# Reading a nanobody interface on a rhodanese domain

The target is a rhodanese domain-containing protein from Triparma, possibly one domain of a longer chain.

Target sequence: MSFQCPPNDAQQLLSSPGHVYLDVRTSSEFEAYHVPGSFNIPCFETGGGYGLEPVEEFVENVRETFGDPDMAPTFIVGCKIGQRSLAGMGRLRDVGYNAVNLDGGIDTWAAMGLPIEYVEAEGGNADDLFL

The binder is a 116-residue nanobody, numbered sequentially rather than by an antibody scheme.

Starting sequence: EVQLVESGGGQVETGGSLRLSCQASGSISSINLMAWFRQRPGKEREFVATIFNFIDVTTYGSSVKGRFTISRDNAKSTVYLQMNSLKPEDTAVYYCYAKLYRSESWGQGTQVTVSS

Predicted structure:
Amino acid sequence: MSFQCPPNDAQQLLSSPGHVYLDVRTSSEFEAYHVPGSFNIPCFETGGGYGLEPVEEFVENVRETFGDPDMAPTFIVGCKIGQRSLAGMGRLRDVGYNAVNLDGGIDTWAAMGLPIEYVEAEGGNADDLFL
Amino acid sequence: EVQLVESGGGQVETGGSLRLSCQASGSISSINLMAWFRQRPGKEREFVATIFNFIDVTTYGSSVKGRFTISRDNAKSTVYLQMNSLKPEDTAVYYCYAKLYRSESWGQGTQVTVSS
């Protein structure tokens, strides 16, 4: 049983309190373009030689960023076409996070005319007075 | 390391309001999130509210949603908990919490007492 969310429904949810677009594509894919306001934690990355391999620490990385499930937001999990993010969503739900999958991924999101950011910003990980 | 200092606790009547403050110092640029927890008499410490550093998102425990609001003032390195419509069940020691990569910090706590 999948928890699929079409892009227009995802956009509506993301305007609600307590929701985050979690982009589980590779770091390189995210840096090229992404949904505005999304946060990147890859669930697959390039391994030691070729191809994409599961990131064993994916759930730990989410926990380090967003805390334990009871304090974390609900995730809209997205990748390019919705397949990697379905696996990532499953891993998060197995440990108690609230998560749904972006049906069709960022490709469908973009095809429907929803906003895309093309940014090589340093600021997302940089300091401010509170960070 | 990060040090957290809570203030603003006290005694208030049912239906009243209080605002708690938590000032952070030290390696504050490393904080991923800040939160409030509370420990009611005879109970384990429980989650109240979270605010995240890199995204404008807040989350709340079910018993406080709609009554409590977490917010921040970046210029003062301070997180607040606005507590409205207080009930006797909200009587607890409230703790500020910060999560960093592979570590966490807790404040010493501030007492909130809601009288009938």

The target's site includes helical residues Glu64, Thr65, Phe66, Asp70 and Met71, strand residues Val20 and Phe39, and loop residues Gly18 and Pro73. Every structure and binding outcome here comes from computation, not experiment.

Mutations are always on the binder, and each mutant is compared with the template, the best design so far.

## CDR2 and CDR3 around the target's helix

Binder Phe52 rests on target Phe66 and Pro73, and Phe54 on target Phe39. Is Phe52 to Tyr with Phe54 to Lys an improvement or a regression?

Prediction: An improvement, and the new template. Tyr52 keeps the packing and adds a hydrogen bond to target Phe66's backbone. Lys54 has no steady partner, but binder Ile55 now reaches Phe39. The new hydroxyl plausibly helps, though neither mutation is tested alone.

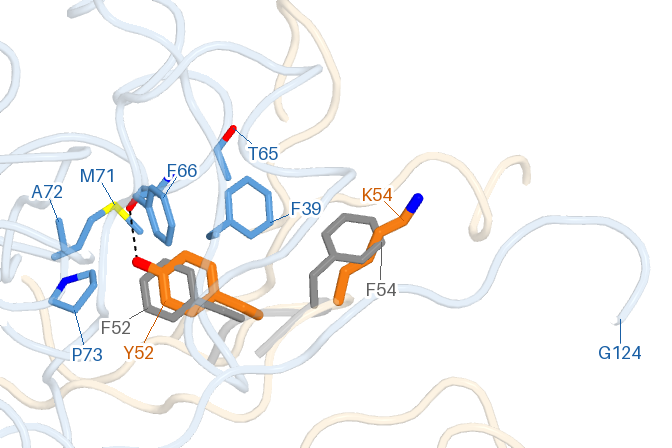
Phe52 to Tyr and Phe54 to Lys near target Phe39, Phe66 and Pro73, with old side chains gray, new ones orange and target residues blue. Dashes in these pictures mark polar contacts in a single prediction; only those that persist from model to model count as bonds in the text.

Binder Tyr52 holds target Phe66 and Pro73, while Lys99 forms a salt bridge with target Glu64. Do Tyr52 to Val and Lys99 to His make it bind better?

Prediction: No, it binds far worse, with no reliable pose. Valine lacks the ring and hydroxyl, and histidine is mostly uncharged, so either could be responsible.

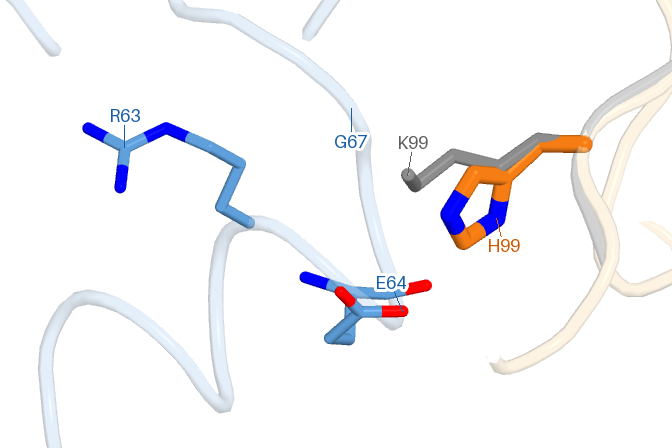
Lys99 to His near target Glu64, overlaid on the template's pose.

Binder Ile55 lies against target Phe39 and Phe66. Is it correct that Ile55 to Arg outperforms the template?

Prediction: Incorrect; it underperforms badly, and no convincing complex emerges. A long, charged side chain probably suits this greasy patch poorly.

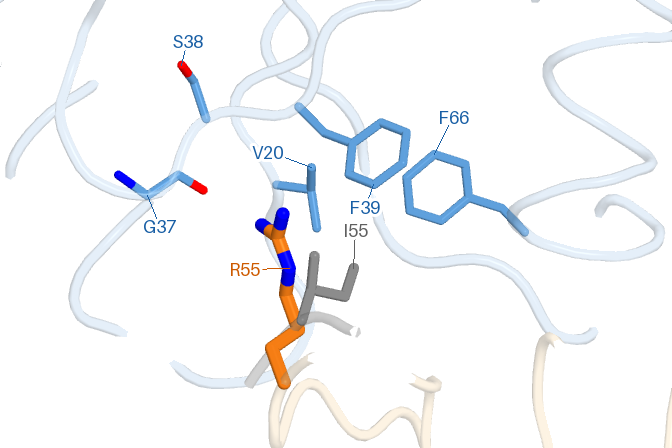
Ile55 to Arg near target Val20, Phe39 and Phe66, overlaid on the template's pose.

Binder Tyr97 touches target Met71, and Lys99 pairs with target Glu64. What do Tyr97 to Val and Lys99 to Glu do to affinity?

Prediction: They lower it sharply, leaving the pose uncertain. Glu99 would face a like charge, and valine would cover less of Met71.

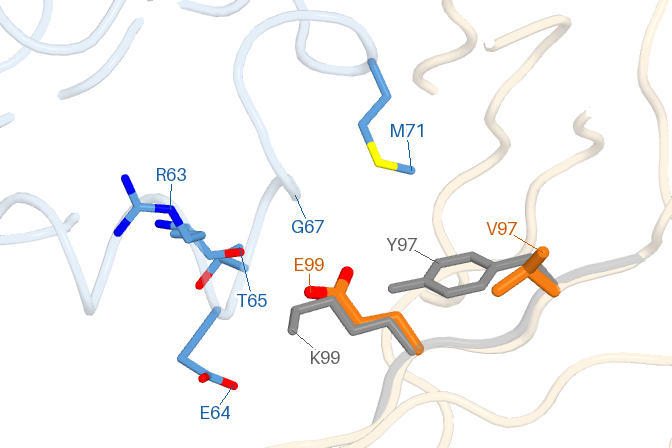
Tyr97 to Val and Lys99 to Glu near target Glu64 and Met71, overlaid on the template's pose.

Binder Leu100 only grazes target Glu64. Does Leu100 to Met compromise binding?

Prediction: No, it is an improvement and becomes the template. Met100 is just as peripheral, so the contacts do not explain the gain.

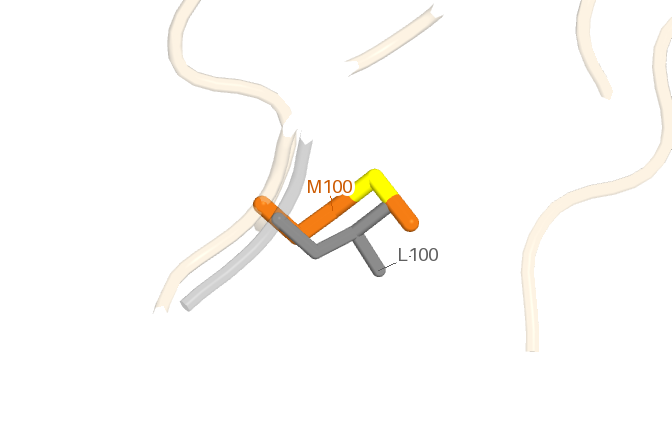
Leu100 to Met, with no target residue close enough to draw.

Binder Tyr52 sits on target Phe66 and Pro73, Val57 covers target Gly18 and Val20, and Arg102's backbone hydrogen-bonds to target Glu64. Do Tyr52 to Leu, Val57 to Pro and Arg102 to Ala improve or worsen binding?

Prediction: They worsen it greatly, and the binder finds no clear placement. Leucine cannot make tyrosine's hydrogen bond, and proline may distort CDR2.

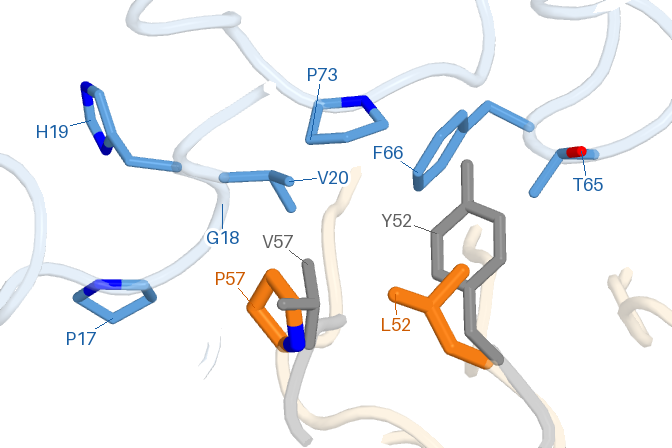
Tyr52 to Leu and Val57 to Pro near target Val20, Phe66 and Pro73, overlaid on the template's pose.

Binder Lys54 has no steady contact, and Arg102 meets target Glu64 through its backbone. Is Lys54 to Ile with Arg102 to Gly an improvement or a regression?

Prediction: A large regression, without a dependable pose. Neither old side chain has an evident job, so the reason is unclear.

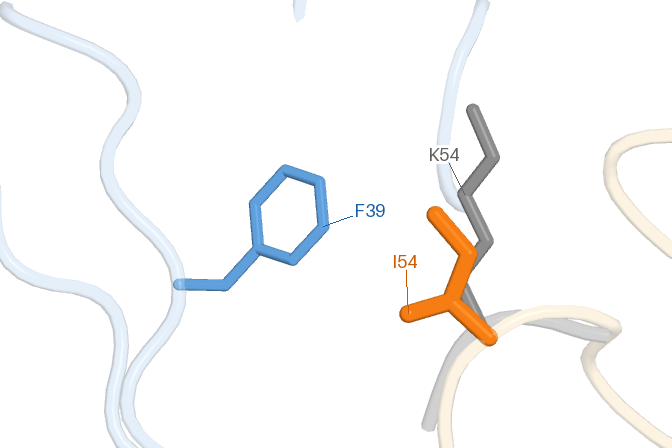
Lys54 to Ile near target Phe39, overlaid on the template's pose.

Binder Ile55 touches target Phe39 and Phe66, and Arg102's backbone bonds to target Glu64. Do Ile55 to Val and Arg102 to Gly make it bind better?

Prediction: Yes, binding goes up, and both carry forward. Val55 keeps only Phe39, Gly102 retains the backbone bond, and binder Ser29 picks up Leu131 in the target's tail. That bond evidently needs no side chain, but the credit cannot be divided.

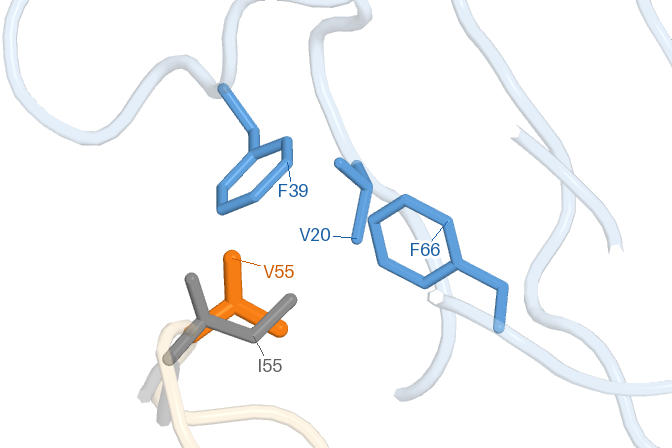
Ile55 to Val near target Val20, Phe39 and Phe66, with the old binder overlaid on the new pose.

## CDR1 and its neighbors

Binder Asn32 hydrogen-bonds to target Glu64's backbone, while Lys99 pairs with its side chain. Is it correct that Asn32 to His with Lys99 to Tyr outperforms the template?

Prediction: Incorrect; it falls far behind and has no trustworthy pose. The salt bridge cannot form, and the bulkier rings may crowd Glu64.

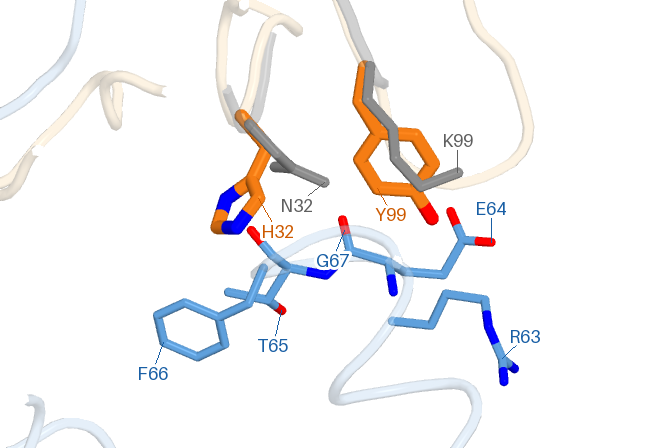
Asn32 to His and Lys99 to Tyr near target Glu64, overlaid on the template's pose.

Binder Asn32 bonds to the target backbone at Glu64, and Tyr52 now does so at Phe66 and Met71. What do Asn32 to Arg and Tyr52 to Glu do to affinity?

Prediction: They lower it steeply, with the placement unresolved. Glutamate would put a charge against nonpolar Phe66 and Pro73, and arginine may be too long to replace asparagine.

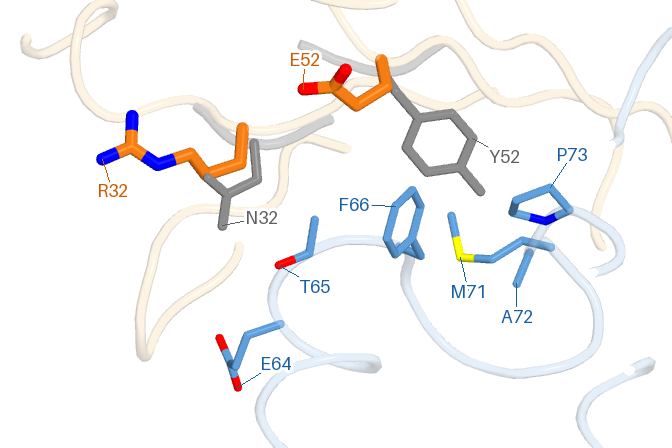
Asn32 to Arg and Tyr52 to Glu near target Glu64, Phe66 and Pro73, overlaid on the template's pose.

In this template, binder Ile28 touches target Phe130, Ser30 has no steady partner, and Lys54 lies on target Phe39 and forms a salt bridge with target Asp128. Do Ile28 to Thr, Ser30 to Arg and Lys54 to Ile compromise binding?

Prediction: No, they improve it, and all three join the template. Thr28 and Arg30 make no lasting contact, and tail contacts at target Asp128, Leu129 and Phe130 disappear. Ile54 nestles against target Phe39, Thr65 and Phe66. Binder Thr50 and Tyr97 regain contacts with target Met71, and Tyr101 reaches Thr65.

Closer packing on the main site may outweigh the lost tail. Ile54 and Gly102 fared poorly together earlier, so their surroundings, perhaps Val55, seem to matter.

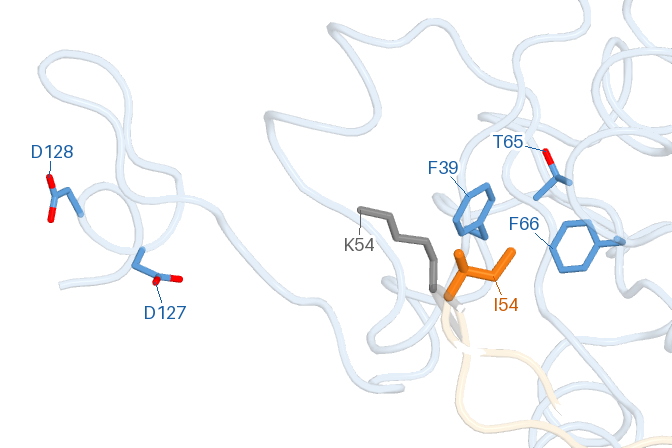
Lys54 to Ile near target Phe39, Thr65, Phe66 and Asp128.

## The surface from Met71 to Phe39

Binder Ala35 brushes target Met71, Thr50 packs against it and bonds to its backbone, and Tyr52 holds target Phe66 and Pro73. Do Ala35 to Val, Thr50 to Ser and Tyr52 to Asn improve or worsen binding?

Prediction: They worsen it severely, and no firm pose results. Serine and asparagine can still hydrogen-bond but offer less packing surface, while valine may crowd its neighbors.

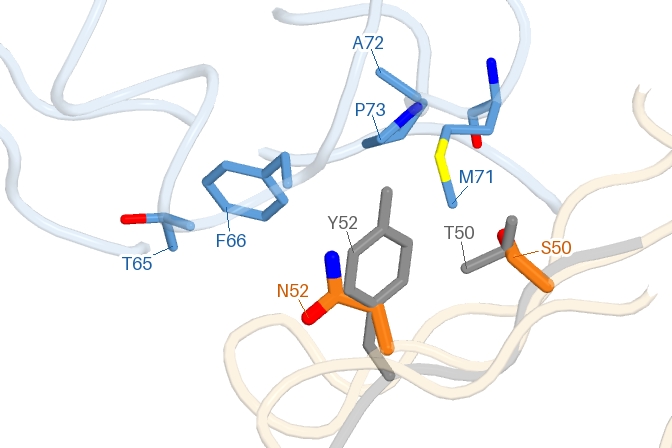
Thr50 to Ser and Tyr52 to Asn near target Phe66, Met71 and Pro73, overlaid on the template's pose.

Binder Leu33 touches target Phe66 and Met71, Ile54 touches target Phe39, Thr65 and Phe66, and Tyr101 covers target Glu64 and Thr65. Are Leu33 to Val, Ile54 to Val and Tyr101 to His an improvement or a regression?

Prediction: A regression. Val33 keeps only Met71, Val54 keeps only Phe39, and His101 just skims Glu64. The smaller side chains probably leave Thr65 and Phe66 poorly covered.

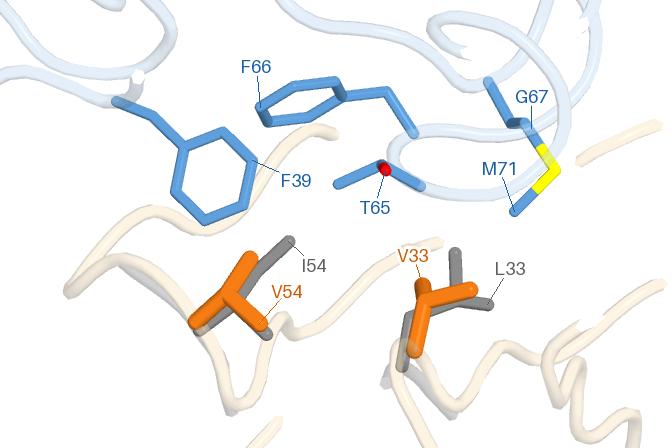
Leu33 to Val and Ile54 to Val near target Phe39, Thr65, Phe66 and Met71.

Binder Val55 rests on target Phe39. Does Val55 to Ile make it bind better?

Prediction: No, it binds much worse. The pose shifts, and Ile55 meets target Val20 and Phe66 instead. Binder Ile54 loses Thr65 and Phe66, and Tyr101 loses Thr65. Earlier templates tolerated Ile55, so the extra carbon may be a problem specifically beside Ile54.

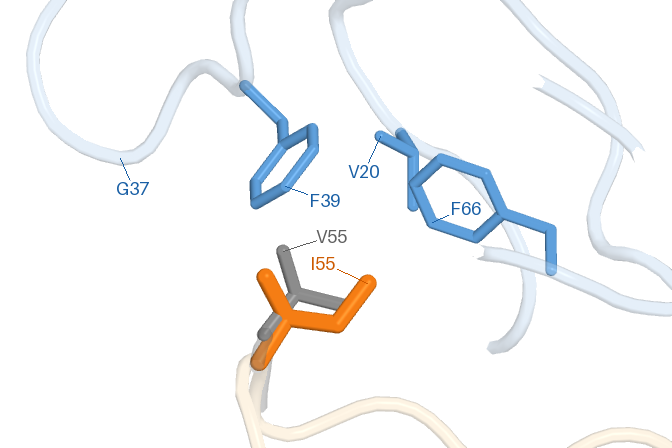
Val55 to Ile near target Val20, Phe39 and Phe66.

Binder Thr58 hardly reaches target Gly18, while Thr59 bonds to target Met71's backbone and leans on Pro73. Is it correct that Thr58 to Leu with Thr59 to Ser outperforms the template?

Prediction: Incorrect; it does far worse, with the pose in doubt. Serine lacks a methyl that may support the Pro73 contact, though leucine could also disturb CDR2.

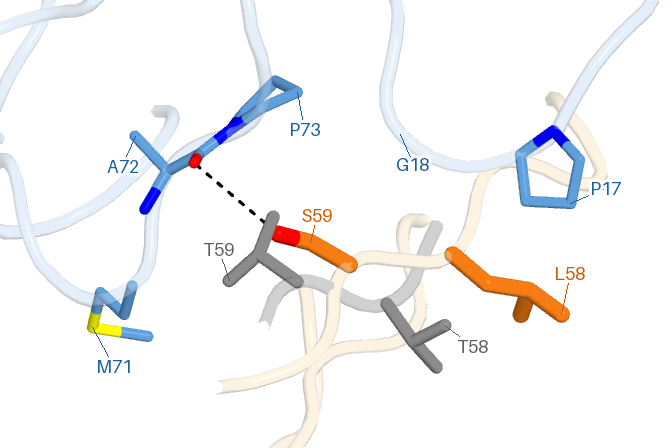
Thr58 to Leu and Thr59 to Ser near target Gly18, Met71 and Pro73.

Binder Val57 covers target Gly18 and Val20, Lys99 pairs with target Glu64, and Tyr101 lies over Glu64 and Thr65. What do Val57 to Met, Lys99 to Tyr and Tyr101 to Arg do to affinity?

Prediction: They lower it greatly, and no credible arrangement appears. Losing Lys99 is again a suspect, and a positive charge at 101 does not rescue the mutant.

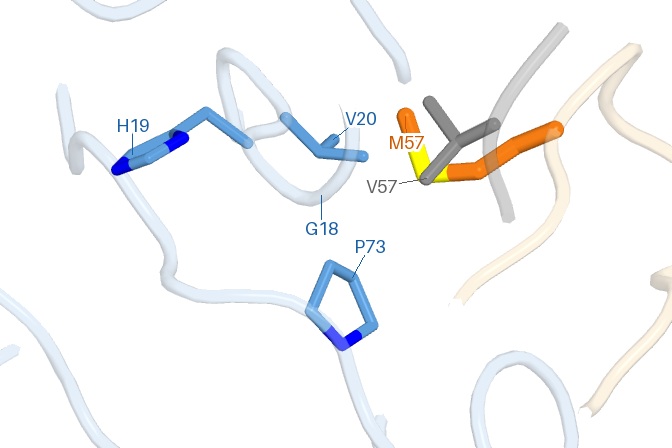
Val57 to Met near target Gly18, Val20 and Pro73.

Binder Ala35 sits at the edge of target Met71, and Tyr101 covers target Glu64 and Thr65. Do Ala35 to Leu and Tyr101 to Ser compromise binding?

Prediction: Yes, heavily, leaving no settled pose. Serine removes the ring from the target's helix, and leucine may not fit where alanine does.

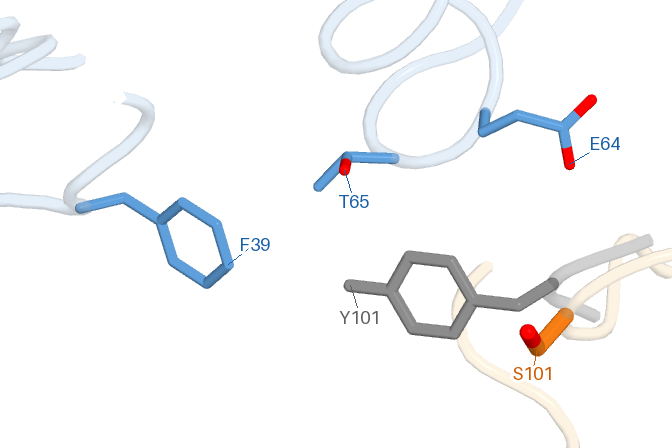
Tyr101 to Ser near target Glu64 and Thr65, overlaid on the template's pose.

Binder Leu33 contacts target Phe66 and Met71, and Thr58 grazes target Gly18. Do Leu33 to Tyr and Thr58 to Arg improve or worsen binding?

Prediction: They worsen it by a wide margin, without a well-defined complex. Tyrosine may be too large here, though Arg58 could share the blame.

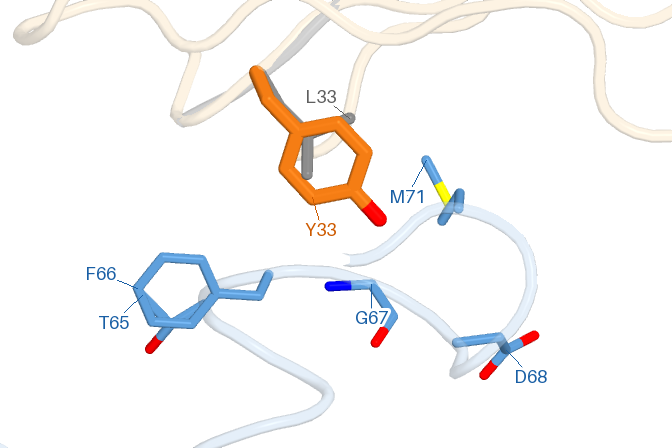
Leu33 to Tyr near target Phe66 and Met71, overlaid on the template's pose.

## What this target wants

The best design carries Ile28 to Thr, Ser30 to Arg, Phe52 to Tyr, Phe54 to Ile, Ile55 to Val, Leu100 to Met and Arg102 to Gly. It is predicted to bind far better than the start, with a confidently modelled interface.

Final sequence: EVQLVESGGGQVETGGSLRLSCQASGSTSRINLMAWFRQRPGKEREFVATIYNIVDVTTYGSSVKGRFTISRDNAKSTVYLQMNSLKPEDTAVYYCYAKMYGSESWGQGTQVTVSS

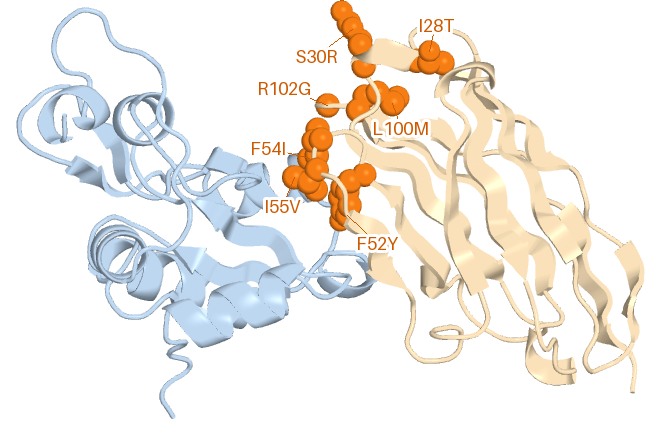
The final complex, with the target pale blue, the binder pale orange and side chains that differ from the start as orange spheres.

The predictions favor a snug, largely nonpolar cover over target Met71 and Phe66. Binder Leu33, Tyr97 and framework Phe37 and Phe47 surround Met71, while Thr50 and Thr59 hydrogen-bond to its backbone. Tyr52 supplies both a ring and a backbone hydrogen bond at Phe66. Near target Phe39 and Val20, the favored binder residues are compact and branched: Ile54, Val55 and Val57.

Target Glu64 is met by binder Lys99's positive charge, Asn32's amide, Tyr101's ring and the backbone at 102, where glycine suffices.

The clearest things to avoid are arginine at binder position 55 and isoleucine there beside Ile54. The predictions also disfavor replacing Tyr52, Lys99, Leu33 or Tyr101, or enlarging Ala35, though those mutations appear only in combinations.